Scientist: The target is a contact-dependent growth inhibition system immunity protein from Paenibacillus.

Target sequence: MPLCELDNKDLRLLIGLQMGLDFLLPLALEKLIQNPFRSGDLYTGDFFCSVLKVEKEYWKEHKELKNELDEVIGTYEEVRKTIEEHISKYRKDRL

Starting minibinder: SPFYEKKLKKLSPVLEKAKKFLIRYGNDKLASNTQEIMKQIDKFLKDPTGINFLKFIVAVRSLYSIAGELKKAGKEDPEAKQILKELLDVEQ

Computed backbone of the complex, before any changes:
């Protein structure tokens, strides 16, 4: 079975089990930079959460991948800020 | 140190519960698939080669069907609901 046939739920599951990280995290981070809300079939954002739960010791030893994760986090934070601004405008009452 | 060891060692007992539940509910095919995952966990823990990793991937894909059946049964059966919760907790 070629690893290129792994889909989002496969990646979410295997990364959640901390398996194959050297191969799977580059693939996962590329997908997350495109869409941090990607789903692996448990809930919206579960894929991102699985990557965030990878042991801190792994990130210390893989600084380039950690920088990519930080970029994904930044992308997510910008989307959240934008949506929160529009929610605030929608909810604003006239006084 | 391989971070997956704790995860896989936690997964096997939960899969044993799932297998026994599936036998009792008459789903022998999924029970057999559950046993196969447990076999591949044991093989990979003893001999963590790339070949055994690929064999584990093939086997573990049945987990999606196992979780789906437990979710369906868990609407009426608290045991199935609890087993599903334990499965999801391992990968979380």
């Amino acid at each position: 079975m070629p690893l290129c046939e792994l889909d989002n739920k496969d990646l979410r599951l295997l990364i959640g089990l901390q398996m194959g990280l050297d191969f799977l995290l580059p693939l996962a981070l590329e997908k997350l930079i495109q869409n941090p809300f990607r789903s692996g079939d448990l809930y919206t954002g579960d894929f991102f959460c699985s990557v965030l739960k990878v042991e801190k010791e792994y990130w210390k030893e893989h600084k380039e991948l950690k920088n990519e994760l930080d970029e994904v986090i930044g992308t997510y934070e910008e989307v959240r800020k934008t949506i929160e601004e529009h929610i605030s405008k929608y909810r604003k009452d006239r006084l | 140190s391989p971070f997956y060891e704790k995860k896989l060692k936690k997964l096997s007992p939960v899969l044993e519960k799932a297998k026994k539940f599936l036998i009792r509910y008459g789903n022998d095919k999924l029970a057999s698939n559950t046993q196969e995952i447990m076999k591949q966990i044991d093989k990979f823990l003893k001999d963590p080669t790339g070949i055994n990793f690929l064999k584990f991937i093939v086997a573990v894909r049945s987990l999606y069907s196992i979780a789906g059946e437990l979710k369906k049964a868990g609407k009426e059966d608290p045991e199935a609901k609890q087993i599903l919760k334990e499965l999801l907790d391992v990968e979380q």

Colleague: Every structure and every effect on binding we discuss is computed rather than measured.

Scientist: What does E91->T do? In the binder's fourth helix, E91 forms a salt bridge with the target's R12 and lies against its L13.

Colleague: That design is predicted to bind better, and it becomes the working design. T91 hydrogen-bonds to R12 through the backbone and touches the target's L13 and L17, while the binder's Q92 settles against target L42. A short, branched side chain probably suits this leucine-rich spot well enough to outweigh the lost salt bridge.

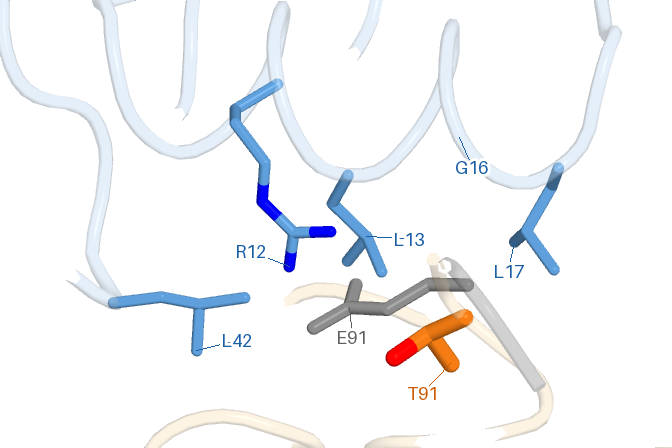
E91->T is shown near target R12, L13, L17 and L42, with the old side chain gray, the new one orange and target residues blue. Only one of the repeated predictions is pictured each time, with dashes for its possible hydrogen bonds; the text counts only contacts that most of the models share.

Scientist: What about T91->W, replacing the threonine that sits against those target leucines and bonds to R12?

Colleague: The calculation strongly disfavors it, so T91 stays. The tryptophan has no reliably predicted placement, which leaves no contacts to interpret. Its large ring system may simply need more room than the site offers.

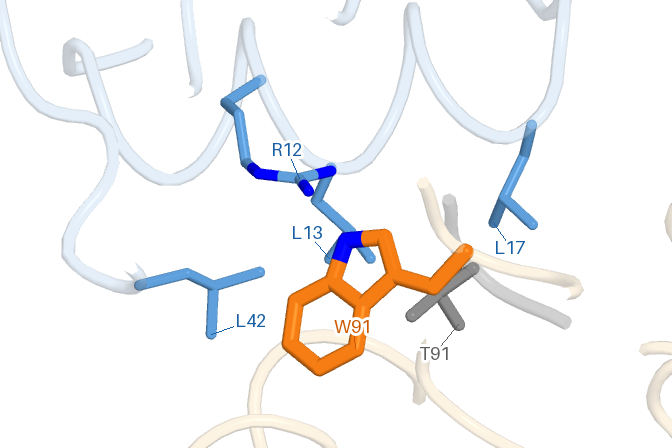
T91->W is shown with target R12, L13, L17 and L42.

Scientist: In the binder's first helix, Y4 rests against the target's Q18 and M19. How does Y4->R fare?

Colleague: It is predicted to bind much worse. R4 only grazes the target's Q18, L21 and Y58. The binder's F53 gains contact with target F23 and L24, but its F3 loses Q18, its F56 loses L17, and its Y64 loses a hydrogen bond to the D10 backbone. A flexible, charged chain seems a poor substitute for the ring's broad surface.

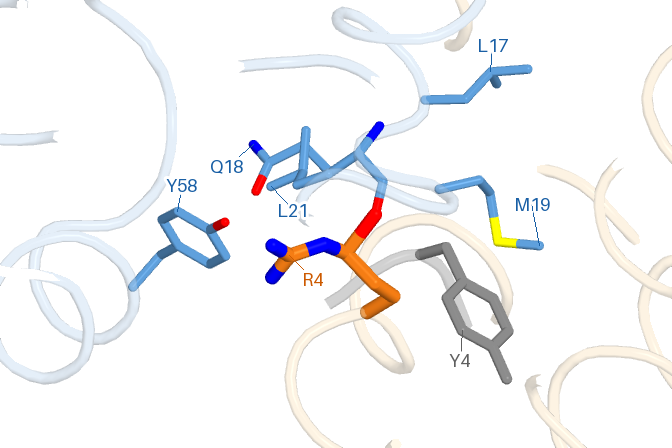
Y4->R is shown with target L17, Q18, M19, L21 and Y58.

Scientist: Y64, in the binder's third helix, leans on the target's K9 and L13 and hydrogen-bonds to D10 and to the backbone of K9 and D10. What happens with Y64->D?

Colleague: The calculation disfavors it. D64 forms a salt bridge with K9, and the binder's L88 meets target L42. However, the tyrosine's hydrogen bonds and L13 contact disappear, as does the bond from binder T91 to R12. The new charge pair apparently cannot replace a ring that supplies both packing and hydrogen bonding.

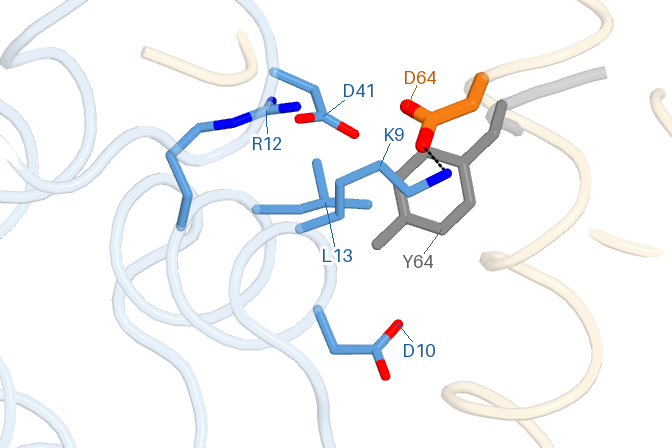
Y64->D is shown with target K9, D10, R12, L13 and D41.

Scientist: Further along that helix, A67 makes no consistent contact with the target. What does A67->R give?

Colleague: This mutation is favored by the calculation and joins T91 in the working design. R67 reaches the target's D41 and forms a salt bridge. It also comes close to the target's positively charged R12, but the attraction to D41 appears to outweigh any repulsion.

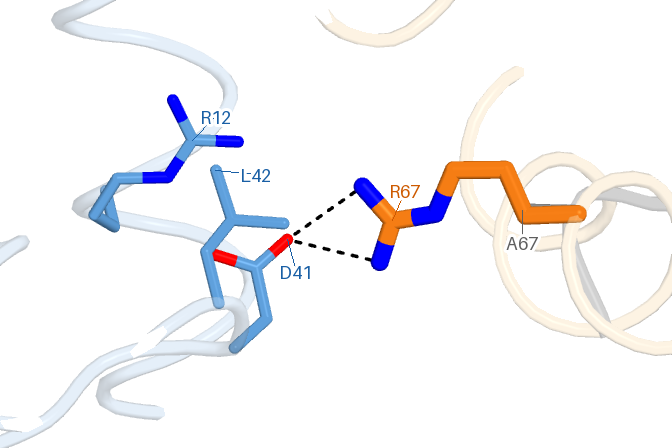
A67->R is shown with target R12, D41 and L42.

Scientist: And L54->R? That leucine, also in the binder's third helix, touches the target's L3.

Colleague: Predicted binding is about the same, so L54 stays. The arginine lies against the target's M1 instead of L3. It may just be exchanging one modest contact near the start of the target chain for another.

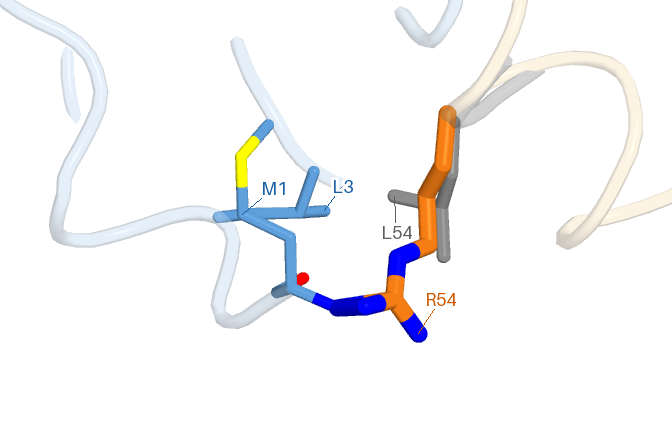
L54->R is shown with target M1 and L3.

Scientist: L11, in the binder's first helix, sits against the target's L17. How about L11->M?

Colleague: The calculation shows no real preference, and the leucine is kept. M11 touches L17 too. Both side chains are nonpolar and similar in size, which probably lets either cover that leucine.

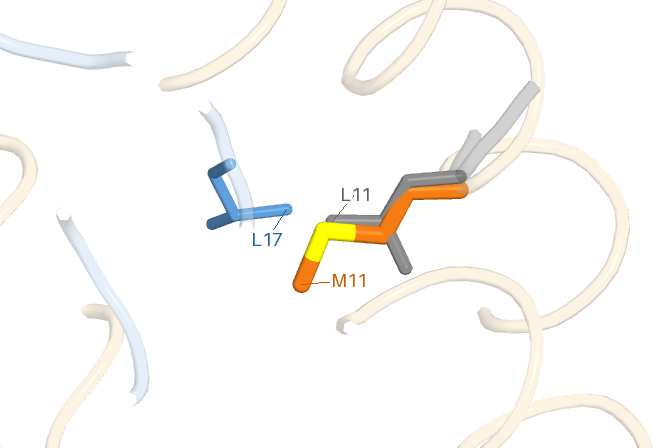
L11->M is shown with target L17.

Scientist: Suppose the binder's L54, with its contact to target L3, takes the mutation L54->I?

Colleague: That makes little difference to predicted binding, and the working design stands. I54 has no lasting contact with the target. Since arginine also gives up L3 without a clear cost, that contact seems to contribute little.

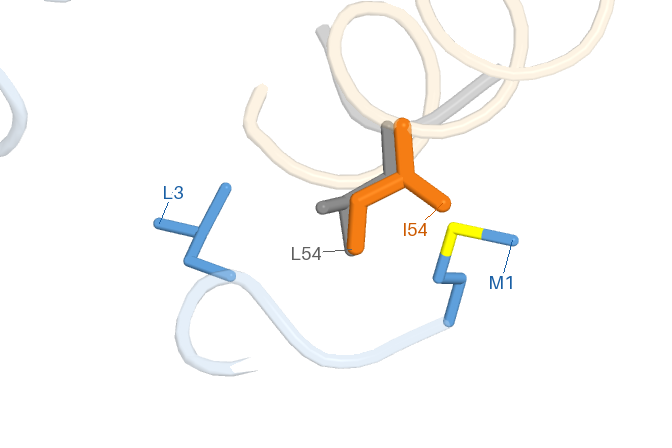
L54->I is shown with target M1 and L3.

Scientist: From the binder's second helix, F44 reaches the target's M19. What is the effect of F44->V?

Colleague: It comes out roughly level in the calculation, so F44 remains. The smaller valine only brushes M19. The binder's Y4, L8, F53 and F56 also surround that methionine in the working design, which may make the ring at 44 dispensable.

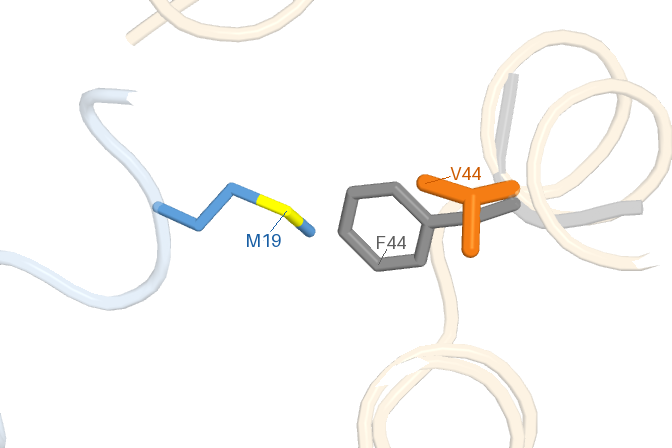
F44->V is shown with target M19.

Scientist: How does Y4->V compare, replacing the binder ring that lies over target Q18 and M19?

Colleague: Binding is predicted to be worse, though the drop is smaller than with arginine. V4 still touches both residues, but the binder's F3 again loses Q18. Nonpolar character alone looks insufficient here. The tyrosine's size and flat shape may help seat this end of the helix.

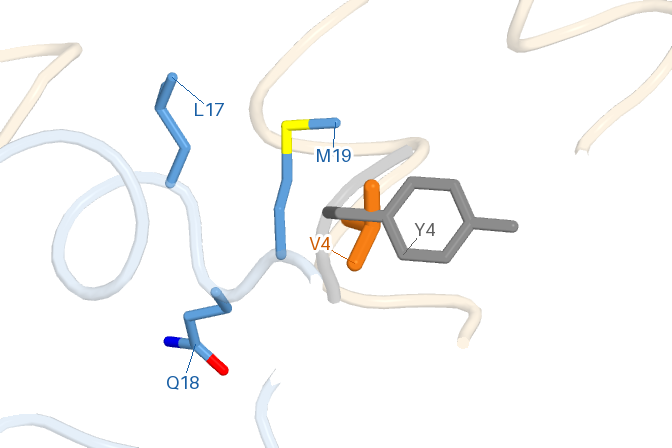
Y4->V is shown with target L17, Q18 and M19.

Scientist: V58, in the binder's third helix, has no persistent target contact. What comes of V58->I?

Colleague: The prediction is essentially unchanged, and valine stays. I58 makes no steady contact either, so the extra carbon appears to find nothing useful on the target.

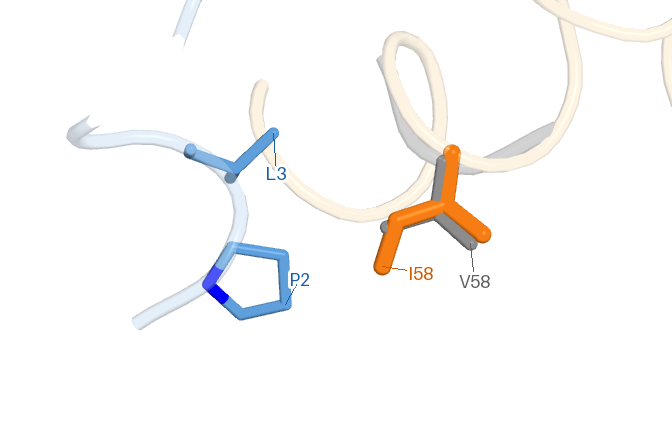
V58->I is shown with target P2 and L3.

Scientist: The binder's R67 pairs with target D41 and sits near target R12. What does R67->K do?

Colleague: Lysine is disfavored by the calculation, so the arginine is retained. K67 keeps the salt bridge to D41 and is still close to R12, so the contacts don't explain the difference. Arginine's longer reach and broader charged group might give better geometry, but that is conjecture.

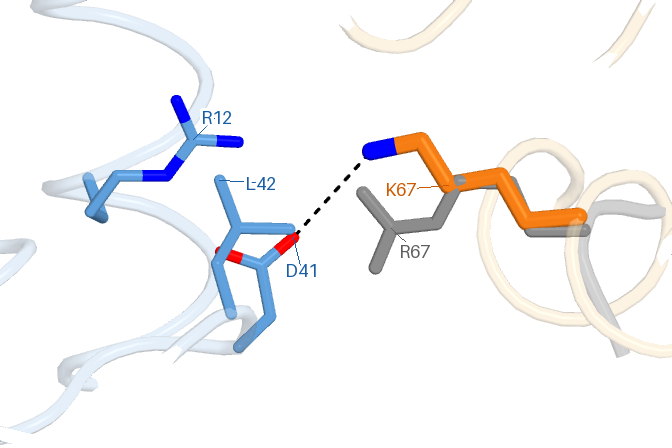
R67->K is shown with target R12, D41 and L42.

Scientist: And V58->T, at the binder position where valine stays clear of the target?

Colleague: It is neither favored nor disfavored by the calculation, and it isn't carried forward. T58 also forms no regular contact. With isoleucine and threonine both tolerated, this position probably has little part in recognizing the target.

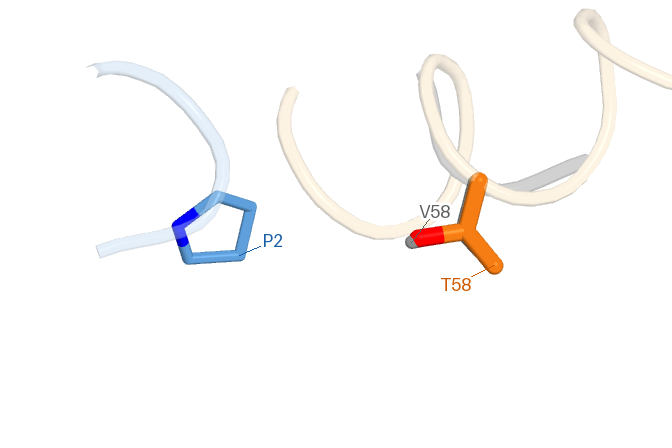
V58->T is shown with target P2.

Scientist: L8, in the binder's first helix, presses against the target's M19. What about L8->V?

Colleague: That design is predicted to bind far worse. V8 still touches M19. The binder's K7 gains a hydrogen bond to the backbone of target G16 and its R61 meets M1, while its F3 loses Q18. Those changes don't readily account for so large a drop. The shorter valine may shift the helix against the target, and it is also a poorer helix former than leucine.

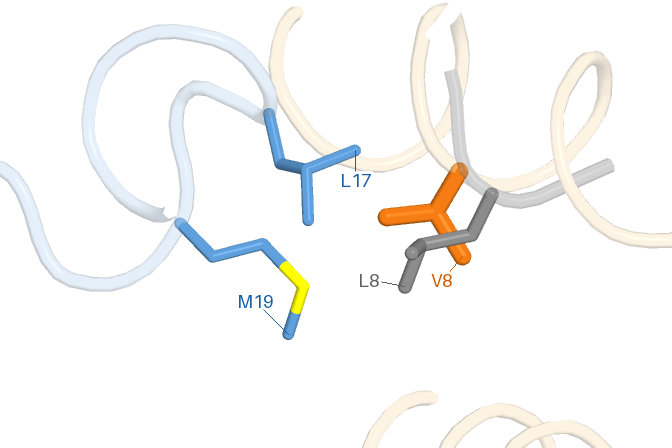
L8->V is shown with target L17 and M19.

Scientist: F56, in the binder's third helix, contacts the target's L14, L17 and M19. How does F56->Y turn out?

Colleague: The calculation disfavors the tyrosine. Y56 keeps L14 and M19 but loses L17. The binder's T91 loses L17 too, and its I57 loses target L6, although its R61 gains M1. A polar hydroxyl probably fits badly in this hydrophobic patch and nudges the surrounding packing out of place.

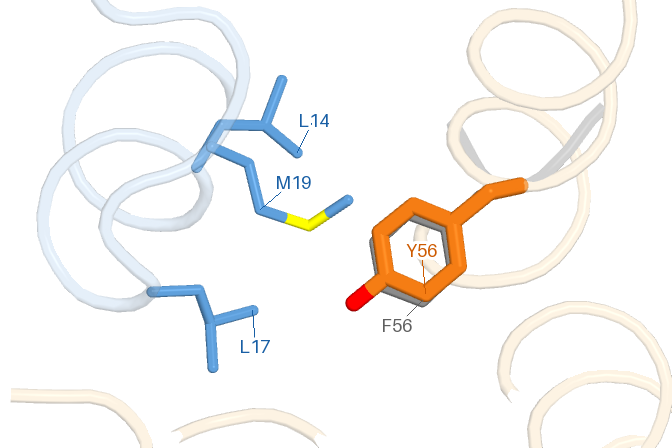
F56->Y is shown with target L14, L17 and M19.

Scientist: Next to it, the binder's I57 touches target L6 and L14. What happens with I57->W?

Colleague: Predicted binding stays about where it is, so I57 is kept. W57 retains those contacts, extends to the target's F23 and L24, and both touches and hydrogen-bonds to D10. There seems to be room for a large ring, but the contacts don't explain why the wider coverage brings no gain.

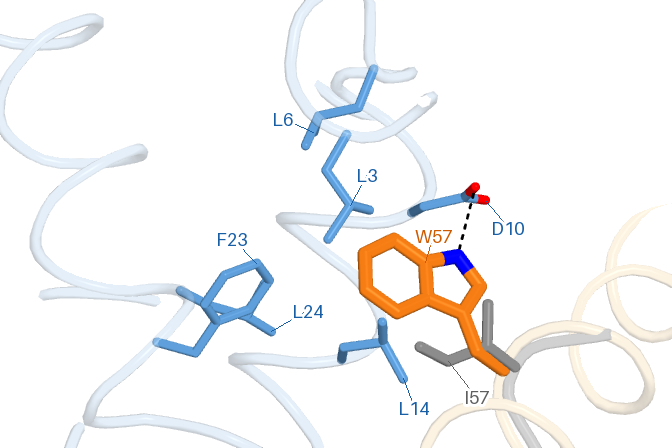
I57->W is shown with target L3, L6, D10, L14, F23 and L24.

Scientist: What about F44->Y, adding a hydroxyl to the binder ring beside target M19?

Colleague: The calculation treats the two about equally, and phenylalanine stays. Y44 keeps the M19 contact. Together with the valine result, this suggests that position 44 is forgiving about both size and a little polarity.

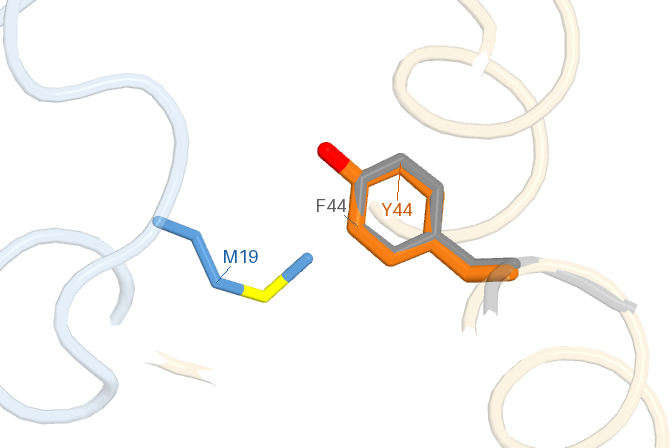
F44->Y is shown with target M19.

Scientist: How does F56->D fare, replacing the binder ring that sits among target L14, L17 and M19?

Colleague: It is strongly disfavored by the calculation. D56 holds no stable contact with the target. Aspartate removes the ring's nonpolar surface and puts a charge beside hydrophobic side chains. As with tyrosine, polarity seems unwelcome here, and the predicted penalty is larger.

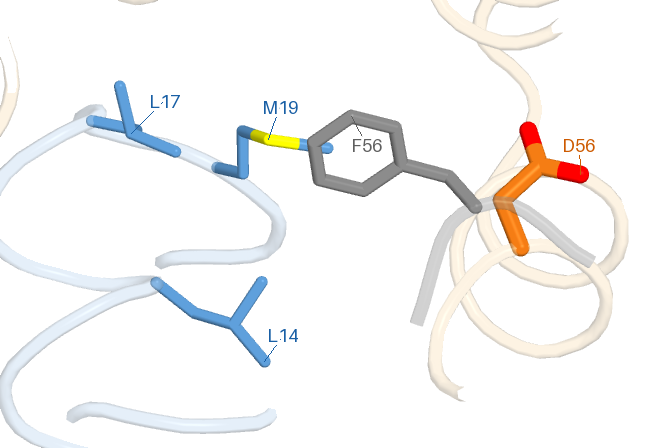
F56->D is shown with target L14, L17 and M19.

Scientist: Which design comes out best overall?

Colleague: The one carrying E91->T/A67->R, which is predicted to bind far better than the starting design and has a confidently modelled interface.

Its sequence is: SPFYEKKLKKLSPVLEKAKKFLIRYGNDKLASNTQEIMKQIDKFLKDPTGINFLKFIVAVRSLYSIRGELKKAGKEDPEAKQILKELLDVTQ

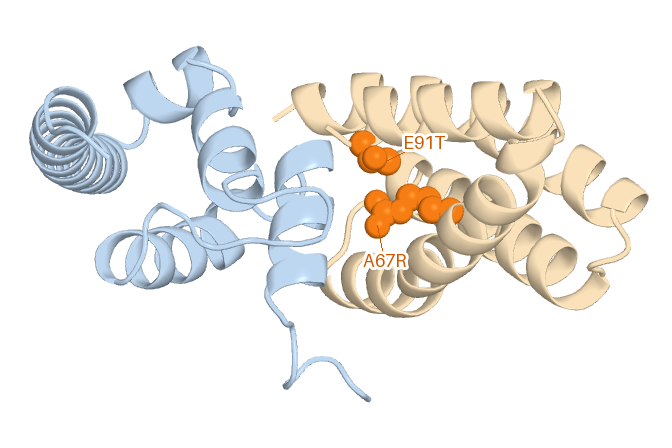
The final complex is shown with the target pale blue, the binder pale orange and the side chains that differ from the start as orange spheres.

Scientist: So what does this target want from a binder?

Colleague: The predictions favor close nonpolar packing over the target's L13, L14, L17 and M19. On the binder, that means phenylalanine at 56, leucine at 8, and tyrosine at 4, which also covers target Q18. At 91, compact threonine is preferred to glutamate or tryptophan beside L13 and L17.

On the polar side, they favor tyrosine at binder position 64, lying against target K9 and L13 while hydrogen-bonding to D10, and arginine at 67, pairing with target D41. Binder positions 11, 44, 54, 57 and 58 tolerate the substitutions tried, with no predicted gain.

The calculation argues against polar or charged groups at 56, valine at 4 or 8, arginine at 4, great bulk at 91, and lysine in place of arginine at 67. It also warns against giving up the ring at 64 for a salt bridge, since a new contact is no guarantee of better predicted binding.